An antibody binding this site on the YetF C-terminal domain-containing protein from Paenibacillus faces a double chemical problem. It has to cover exposed nonpolar side chains on helices and strands, and it has to supply hydrogen-bond partners for the backbone groups that lose water along with them.

Target sequence: MPAQIKYASLPLPLIMNGKVMDKNLEQISQTRFWLKNQIQFRGLKHFKEINLCTLDHKGRMYIVTGE

Starting antibody Fv, heavy and light variable domains: VH: QVQLVQSGAEVKKPGSSVKVSCKASGGTSNNYAISWVRQAPGQGLEWMGWINLKSGNTNYAQKFQGRVIITADESSNTAYMELNSLKSEDTAVYYCAKRDIYTSSPRRATTLGDIEIWGQGTMVTVSS VL: DIVLTQTPLSLPVSLGDQASISCRSSQSLSNPFFNTFLHWYLQKPGQSPKLLIYKVSNRLSGVPDRFSGSGSGTDFTLKISRVEAEDLGVYFCSQDFQYPFLTFGAGTKLELK

Computed backbone of the complex, before any changes:
């Protein structure tokens, strides 16, 4: 049986420059409410303070607020 | 080495309140969230709410909204869960669970740890 | 809301048996972009639940390799290849796909025949 090689997806952006990527949320069956709770659990409050929020293929959410 | 230590067992009358503490010690992170979960005798686990200790951000399960208050004292690494208007159905073991939040400079990149650490549990008995 | 349904609720075994515990989600927990937030805990009598497997198949450090998790979509399985006495207790699946809104199954009691 041939080995099946799975390539990692590029990280999926959920927020870019304070703007929610609604189409990408739909692709993962999530809402802005879910996303708000994700950032608030991590100690952030508002989408507008986030420069980049991504999910990688392992489900790790990476959030950059920048300076 | 990371340890969550909860306050001792309590026996309460219906209509009263209980406040359970959860102190984190031995960890290397000073940025984390505490979730509260309970388990009635012979039953499964039921999520109640969470608090981020550093920010004070919190949210509650709808079932407990209006009866539960989750607070924290960042300086003592202690979270508190207060449940009001107790009923016999609130008899349960109450657990806190900790999940670390990692932030790195200079971009303030934030990620959530994969590992959840649980306290030993606090038995609250509500009897008439 | 997501409901997790575990089967069986009670699983009698002899030491050395293979055990298999099922967790079914009311909604798919899979997507094309990342691993699934489905976890397994063991709760021994008088103790708090302890995490064994996170994100379907990843063993927590110190968890023996006789434990394995698998599954996708709505169907997930925890297997124990050779049950030892220290493995007895109640196993819970949980999901945090809507984290921090945690959901737990009702549990499966692994007990001696």
């Amino acid at each position: 049986m041939p080995a099946q090689i799975k390539y990692a997806s590029l990280p999926l952006p959920l927020i870019m420059n304070g703007k929610v990527m609604d189409k990408n949320l739909e692709q993962i069956s999530q809402t802005r409410f879910w996303l708000k709770n994700q950032i608030q659990f991590r100690g952030l409050k508002h989408f507008k303070e986030i420069n980049l929020c991504t999910l990688d293929h392992k489900g790790r959410m990476y959030i950059v607020t920048g300076e | 080495q990371v340890q969550l230590v909860q306050s001792g067992a309590e026996v309460k009358k219906p209509g009263s309140s209980v406040k359970v503490s959860c102190k984190a010690s031995g960890g290397t992170s000073n940025n984390y969230a505490i979730s509260w979960v309970r388990q009635a005798p012979g039953q499964g686990l039921e999520w109640m709410g969470w608090i981020n200790l550093k920010s004070g951000n919190t949210n509650y399960a709808q079932k407990f909204q209006g009866r539960v208050i989750i607070t924290a004292d960042e300086s003592s690494n202690t979270a508190y869960m207060e449940l009001n208007s107790l009923k016999s159905e609130d008899t349960a073991v109450y657990y806190c669970a900790k999940r670390d939040i990692y932030t790195s400079s200079p971009r303030r990149a934030t990620t959530l740890g994969d590992i959840e650490i649980w306290g030993q549990g606090t038995m609250v008995t509500v009897s008439s | 809301d997501i409901v997790l349904t575990q089967t069986p609720l009670s699983l009698p075994v002899s030491l050395g048996d293979q055990a298999s515990i099922s967790c079914r989600s009311s909604q798919s927990l899979s997507n094309p972009f990342f691993n699934t937030f489905l976890h397994w805990y063991l709760q021994k009598p008088g103790q708090s639940p302890k995490l064994l497997i996170y994100k379907v198949s990843n063993r927590l450090s110190g968890v023996p390799d006789r434990f394995s998790g698998s599954g996708s979509g709505t169907d997930f399985t925890l297997k124990i290849s050779r049950v030892e006495a220290e493995d007895l207790g109640v196993y819970f699946c949980s999901q945090d796909f809507q984290y921090p809104f945690l959901t737990f199954g009702a549990g499966t009691k692994l007990e001696l025949k």

Residues are numbered sequentially along each chain, not by an antibody scheme. Every structure and binding effect here comes from computation rather than experiment.

At the start, the heavy chain gathers around Phe41 and Arg42 on a target helix, and its CDR-H3 loop pairs with the target strand at Ile63. On the light chain, CDR-L1 covers the patch around target Ile28 and Leu55.

The first variant, heavy-chain W50F + light-chain F37L, is predicted to be tolerated, with no clear gain or loss. Heavy-chain Phe50 rests against target Gln40 and Phe41 as the tryptophan does, so a smaller aromatic ring seems sufficient. Light-chain Leu37 gives up the contact with target Gly59, apparently at little cost. The starting design remains the current lead.

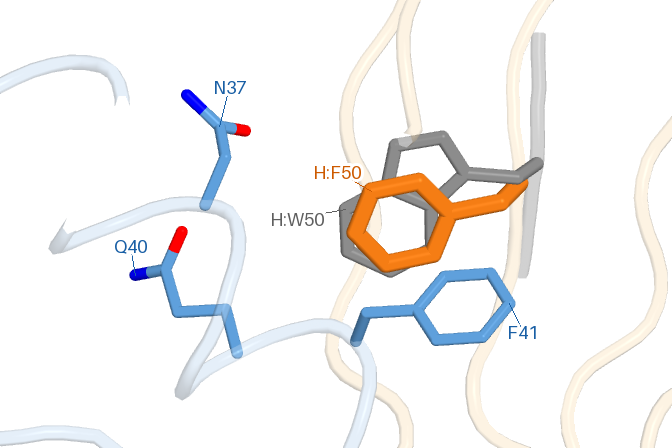
Heavy-chain W50F beside target Asn37, Gln40 and Phe41, with the old side chain gray, the new one orange and target residues blue. These views use one predicted model apiece and draw its polar contacts as dashes; the text goes by what most predictions agree on, which may be fewer bonds.

Heavy-chain N52I + light-chain F101H underperforms badly in silico. In the current lead, heavy-chain Asn52 hydrogen-bonds to the backbone of target Phe41, which an isoleucine side chain cannot do, and light-chain Phe101 lies against target Phe33 and Asn37, where histidine would be more polar. Either change could matter, but the variant cannot be placed reliably on the target.

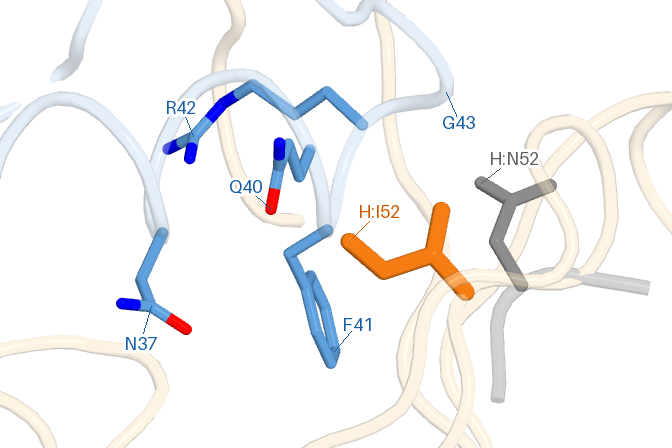
Heavy-chain N52I, laid onto the earlier design's pose, near target Gln40, Phe41, Arg42 and Gly43.

Heavy-chain W50S + light-chain F34L is predicted to be severely damaging. No dependable binding geometry emerges, so only the old contacts offer clues. Serine removes the ring that covers target Gln40 and Phe41, while leucine shrinks a side chain that meets target Ile28, Leu55, His57 and Gly59.

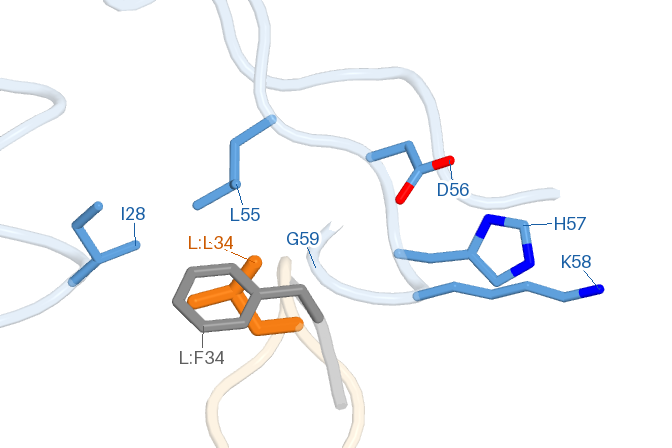
Light-chain F34L with target Ile28, Leu55, His57 and Gly59.

With heavy-chain N52L + light-chain F37H, the design again underperforms by a wide margin in silico, and its placement is uncertain. Histidine changes the ring lying on target Gly59, though leucine at that position is tolerated in the first variant. Suspicion therefore leans toward heavy-chain Leu52, another side chain unable to hydrogen-bond to the target backbone.

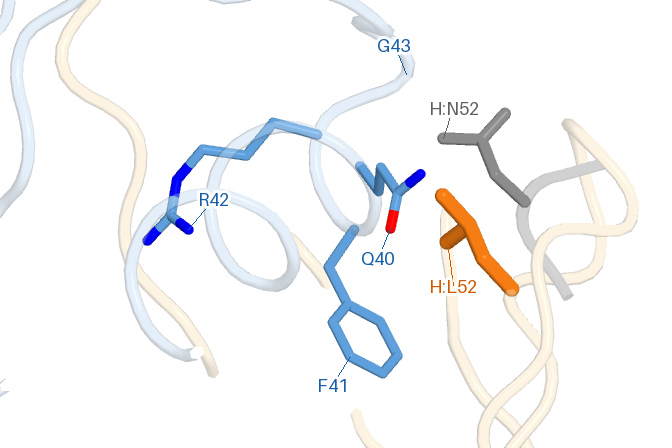
Heavy-chain N52L beside target Gln40, Phe41, Arg42 and Gly43.

The prediction for light-chain F33Y + N35G is strongly damaging. In the current lead, both positions form backbone hydrogen bonds with target His57, and light-chain Phe33 also covers target Leu12, Gln27 and Ile28. Glycine could loosen the loop that presents these groups, but there is no trustworthy model of the complex to check this against.

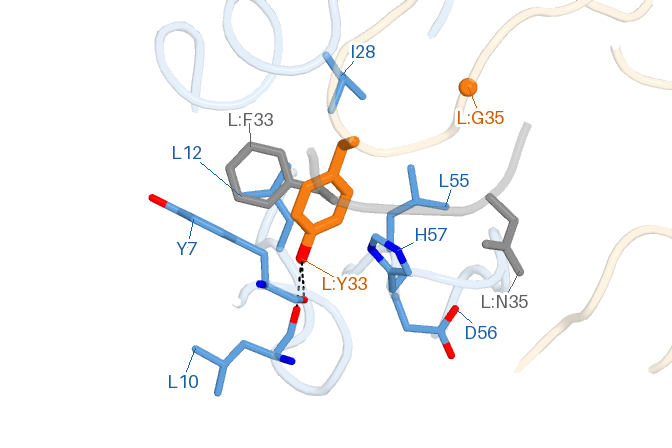
Light-chain F33Y + N35G near target Leu12, Ile28, Leu55 and His57.

Light-chain F34Q + N35D underperforms the current lead in silico. Light-chain Gln34 still touches target Leu55 and gains a hydrogen bond to target Gln30, but leaves target Ile28, His57 and Gly59. Light-chain Asp35 loses the backbone bond to target His57. New polar contacts, including those from heavy-chain Thr110, apparently do not repay these losses.

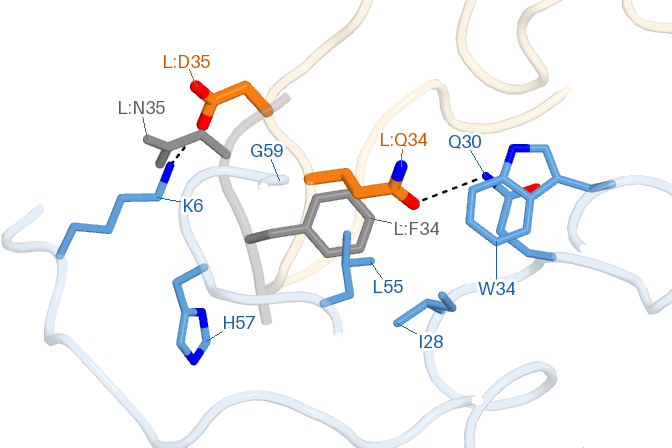
Light-chain F34Q + N35D with target Ile28, Gln30, Leu55 and His57.

Heavy-chain L112G + light-chain F34S is predicted to be damaging. Heavy-chain Gly112 has no side chain to lay on target Phe41 and Arg42, and light-chain Ser34 makes no lasting contact. The antibody shifts, and light-chain Asn35 and Phe37 lose their contacts too. Removing nonpolar bulk from both patches probably leaves too little to hold the original orientation.

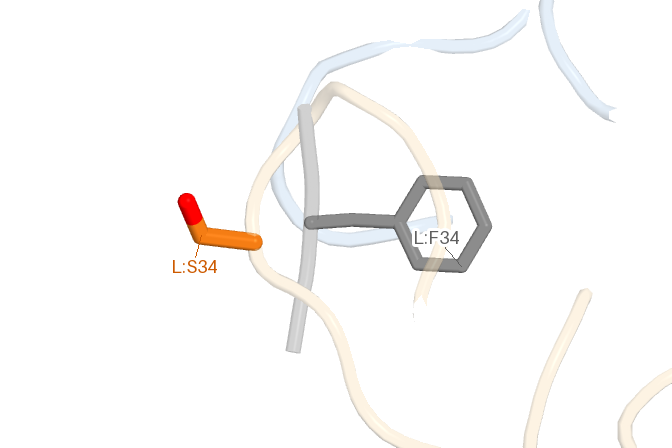
Light-chain F34S, with the old binder laid onto the new pose and no target residue near enough to draw.

Light-chain F33Y + F34L outperforms the starting design in silico and becomes the current lead, so both substitutions are carried forward. Light-chain Tyr33 keeps the packing on target Leu12, Gln27 and Ile28 but not the backbone bond to His57, and light-chain Leu34 touches only target Leu55. Elsewhere, heavy-chain Asn52 reaches target Gly43, and light-chain Tyr99 trades target Gln38 and Phe41 for target Phe33. These mixed changes do not readily explain the gain. Since each substitution appears earlier in a poor variant, their partners there, heavy-chain W50S and light-chain N35G, become the likelier culprits.

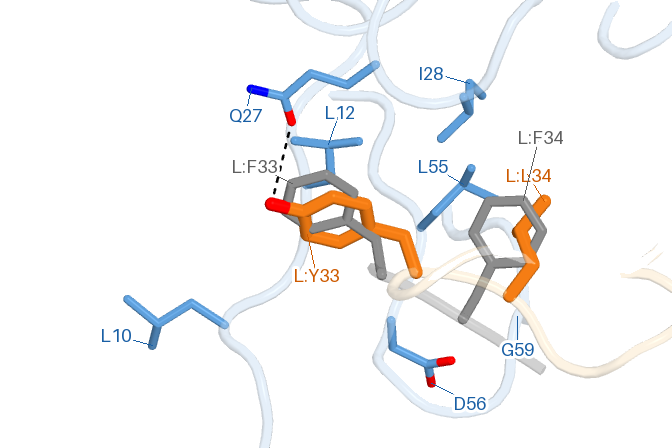
Light-chain F33Y + F34L among target Leu12, Gln27, Ile28 and Leu55.

On this background, heavy-chain D114E + light-chain N35G is predicted to be highly damaging. Heavy-chain Glu114 keeps the charge but loses the salt bridge to target Arg60, a reminder that ion pairs depend on geometry. Light-chain Gly35 drops the hydrogen bond and packing that asparagine now makes with target Lys58. The antibody moves, and the backbone of heavy-chain Thr110 pairs with target Met61 instead of Ile63.

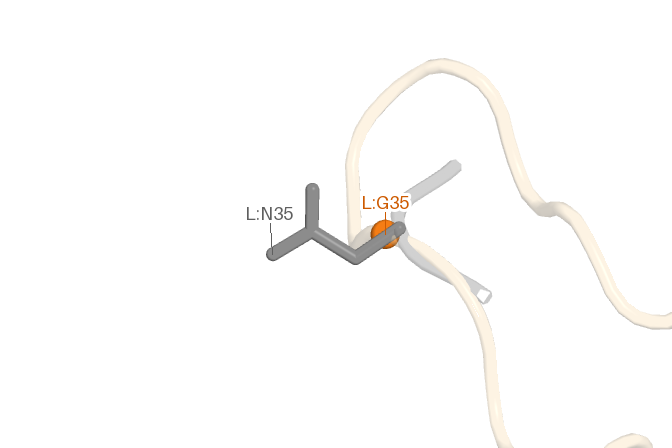
Light-chain N35G, with the old binder laid onto the new pose and no target residue within drawing range.

Heavy-chain T111S + L112W underperforms sharply in silico. Serine lacks threonine's methyl group and no longer holds onto target Tyr62. Tryptophan, although larger than leucine, keeps only target Arg42 and loses Phe41. Shape seems to count for more than size in this stretch of CDR-H3.

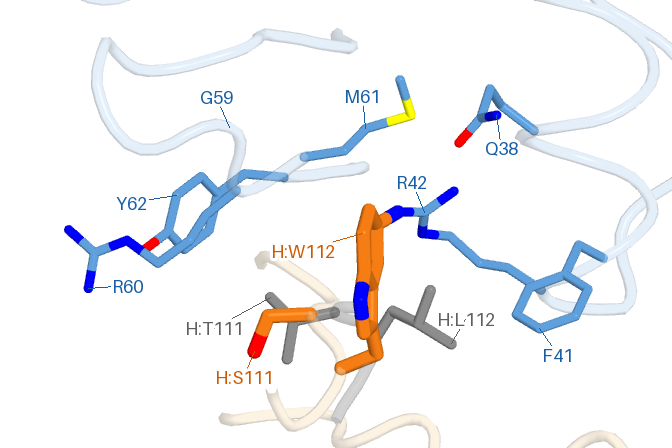
Heavy-chain T111S + L112W near target Phe41, Arg42 and Tyr62.

For heavy-chain A33L + N52V, the predicted effect is very damaging. Both new side chains touch target Phe41, and valine retains the contact with target Gly43, but the hydrogen bond to the Phe41 backbone disappears. That loss would fit the isoleucine and leucine variants at heavy-chain position 52, although crowding by heavy-chain Leu33 cannot be excluded.

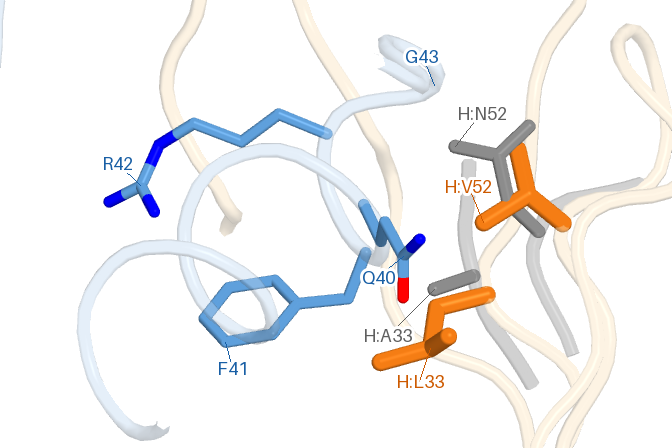
Heavy-chain A33L + N52V beside target Gln40, Phe41, Arg42 and Gly43.

Heavy-chain S55N + light-chain F97W greatly underperforms the current lead in silico. Heavy-chain Ser55 normally sits against target Gly43, while light-chain Phe97 touches target Gln30 and bonds through its backbone to target Trp34. Both replacements are larger and may not fit, but the modelled complex is too uncertain to show a cause.

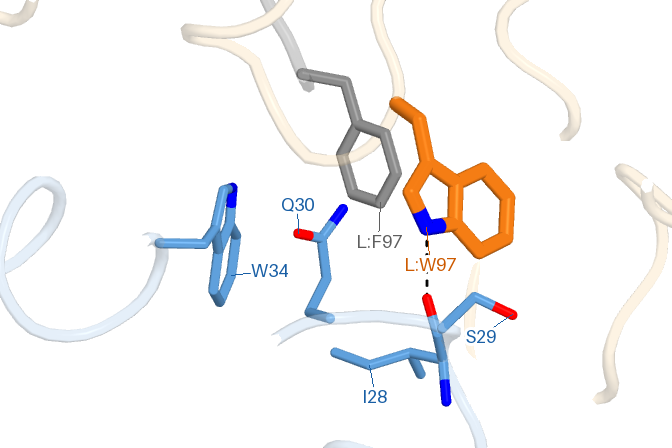
Light-chain F97W with target Ile28, Ser29, Gln30 and Trp34.

Heavy-chain T111Q + light-chain F101I is predicted to be markedly damaging. Heavy-chain Gln111 meets target Arg60 instead of Tyr62, and light-chain Ile101 meets target Phe33 instead of Phe41, the phenylalanine's partner in the current lead. The antibody repositions and loses its backbone pairing with target Ile63. As with serine, replacing heavy-chain Thr111 forfeits the Tyr62 contact, which may help align the loop.

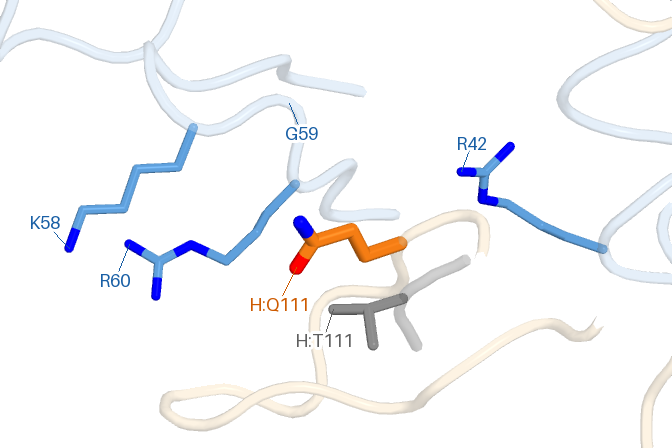
Heavy-chain T111Q, with the old binder laid onto the new pose, near target Arg42, Lys58, Gly59 and Arg60.

In silico, light-chain N31D + F37E underperforms. Light-chain Asp31 only grazes target Ile28, where asparagine packs against it, and light-chain Glu37 loses target Gly59. Carboxylates are costly to strip of water, and neither finds a salt bridge, which may explain why this variant fares worse than the one carrying neutral leucine at light-chain position 37.

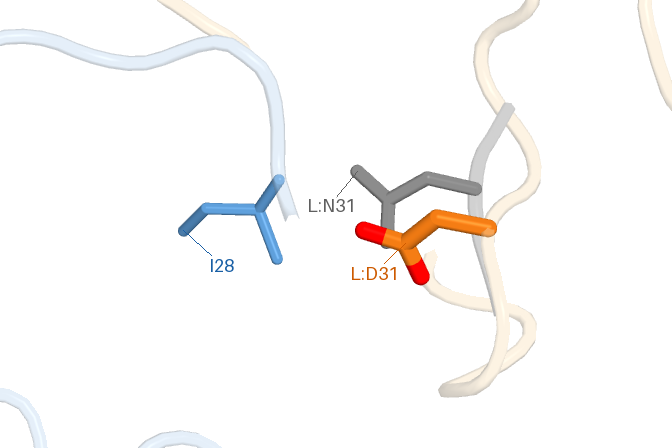
Light-chain N31D beside target Ile28.

Heavy-chain T110I + light-chain F97D is predicted to be advantageous, and both substitutions join the current lead. Heavy-chain Ile110 is β-branched like threonine, a shape suited to strand pairing. It keeps the backbone bond to target Ile63 and the contact with Arg42, and also reaches nonpolar target Leu44. Light-chain Asp97 gives up packing on target Gln30, but its backbone bonds to target Gln38 as well as Trp34. Heavy-chain Arg108 adds a backbone bond with target Thr65. Longer strand pairing and added nonpolar burial plausibly help, though neither substitution is tested alone.

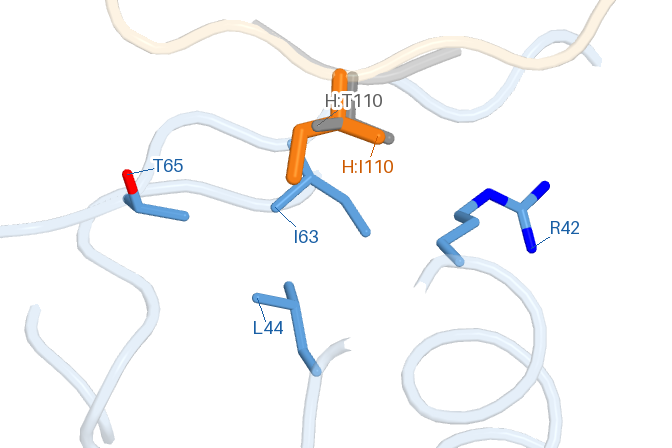
Heavy-chain T110I with target Arg42, Leu44, Ile63 and Thr65.

The best design overall combines heavy-chain T110I with light-chain F33Y + F34L + F97D. It far outperforms the start in silico, and its interface is modelled with confidence.

Final sequence: VH: QVQLVQSGAEVKKPGSSVKVSCKASGGTSNNYAISWVRQAPGQGLEWMGWINLKSGNTNYAQKFQGRVIITADESSNTAYMELNSLKSEDTAVYYCAKRDIYTSSPRRAITLGDIEIWGQGTMVTVSS VL: DIVLTQTPLSLPVSLGDQASISCRSSQSLSNPYLNTFLHWYLQKPGQSPKLLIYKVSNRLSGVPDRFSGSGSGTDFTLKISRVEAEDLGVYFCSQDDQYPFLTFGAGTKLELK

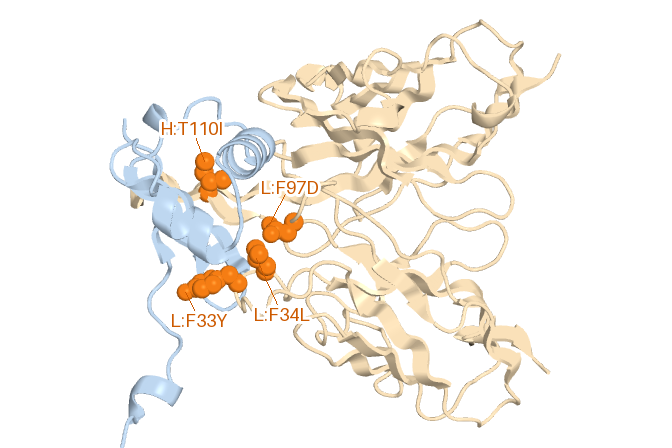
The whole final complex, with the target pale blue, the binder pale orange and side chains that differ from the start as orange spheres.

Because the substitutions come in pairs, what this target wants at any single position remains an inference. Around target Phe41 and Arg42, the predictions favor an aromatic ring at heavy-chain position 50, hydrogen-bonding asparagine at 52 and leucine at 112. Along the target strand, they favor backbone pairing with Ile63 and Thr65, with heavy-chain Ile110 reaching target Leu44 and heavy-chain Thr111 resting on target Tyr62. Over target Leu12, Ile28 and Leu55, they favor an aromatic residue at light-chain position 33 beside a nonpolar one at 34, best seen as tyrosine and leucine. Light-chain position 97 can contribute through its backbone and does not need a ring.

The predictions argue against aliphatic residues at heavy-chain position 52, drastic trimming of the nonpolar anchors, polar residues at light-chain position 34, and added acidic groups in CDR-L1. They also favor leaving light-chain Asn35 and Phe101 and heavy-chain Asp114 in place: every variant that alters them underperforms, even though Asn35 and Asp114 make no steady target contact in the final model.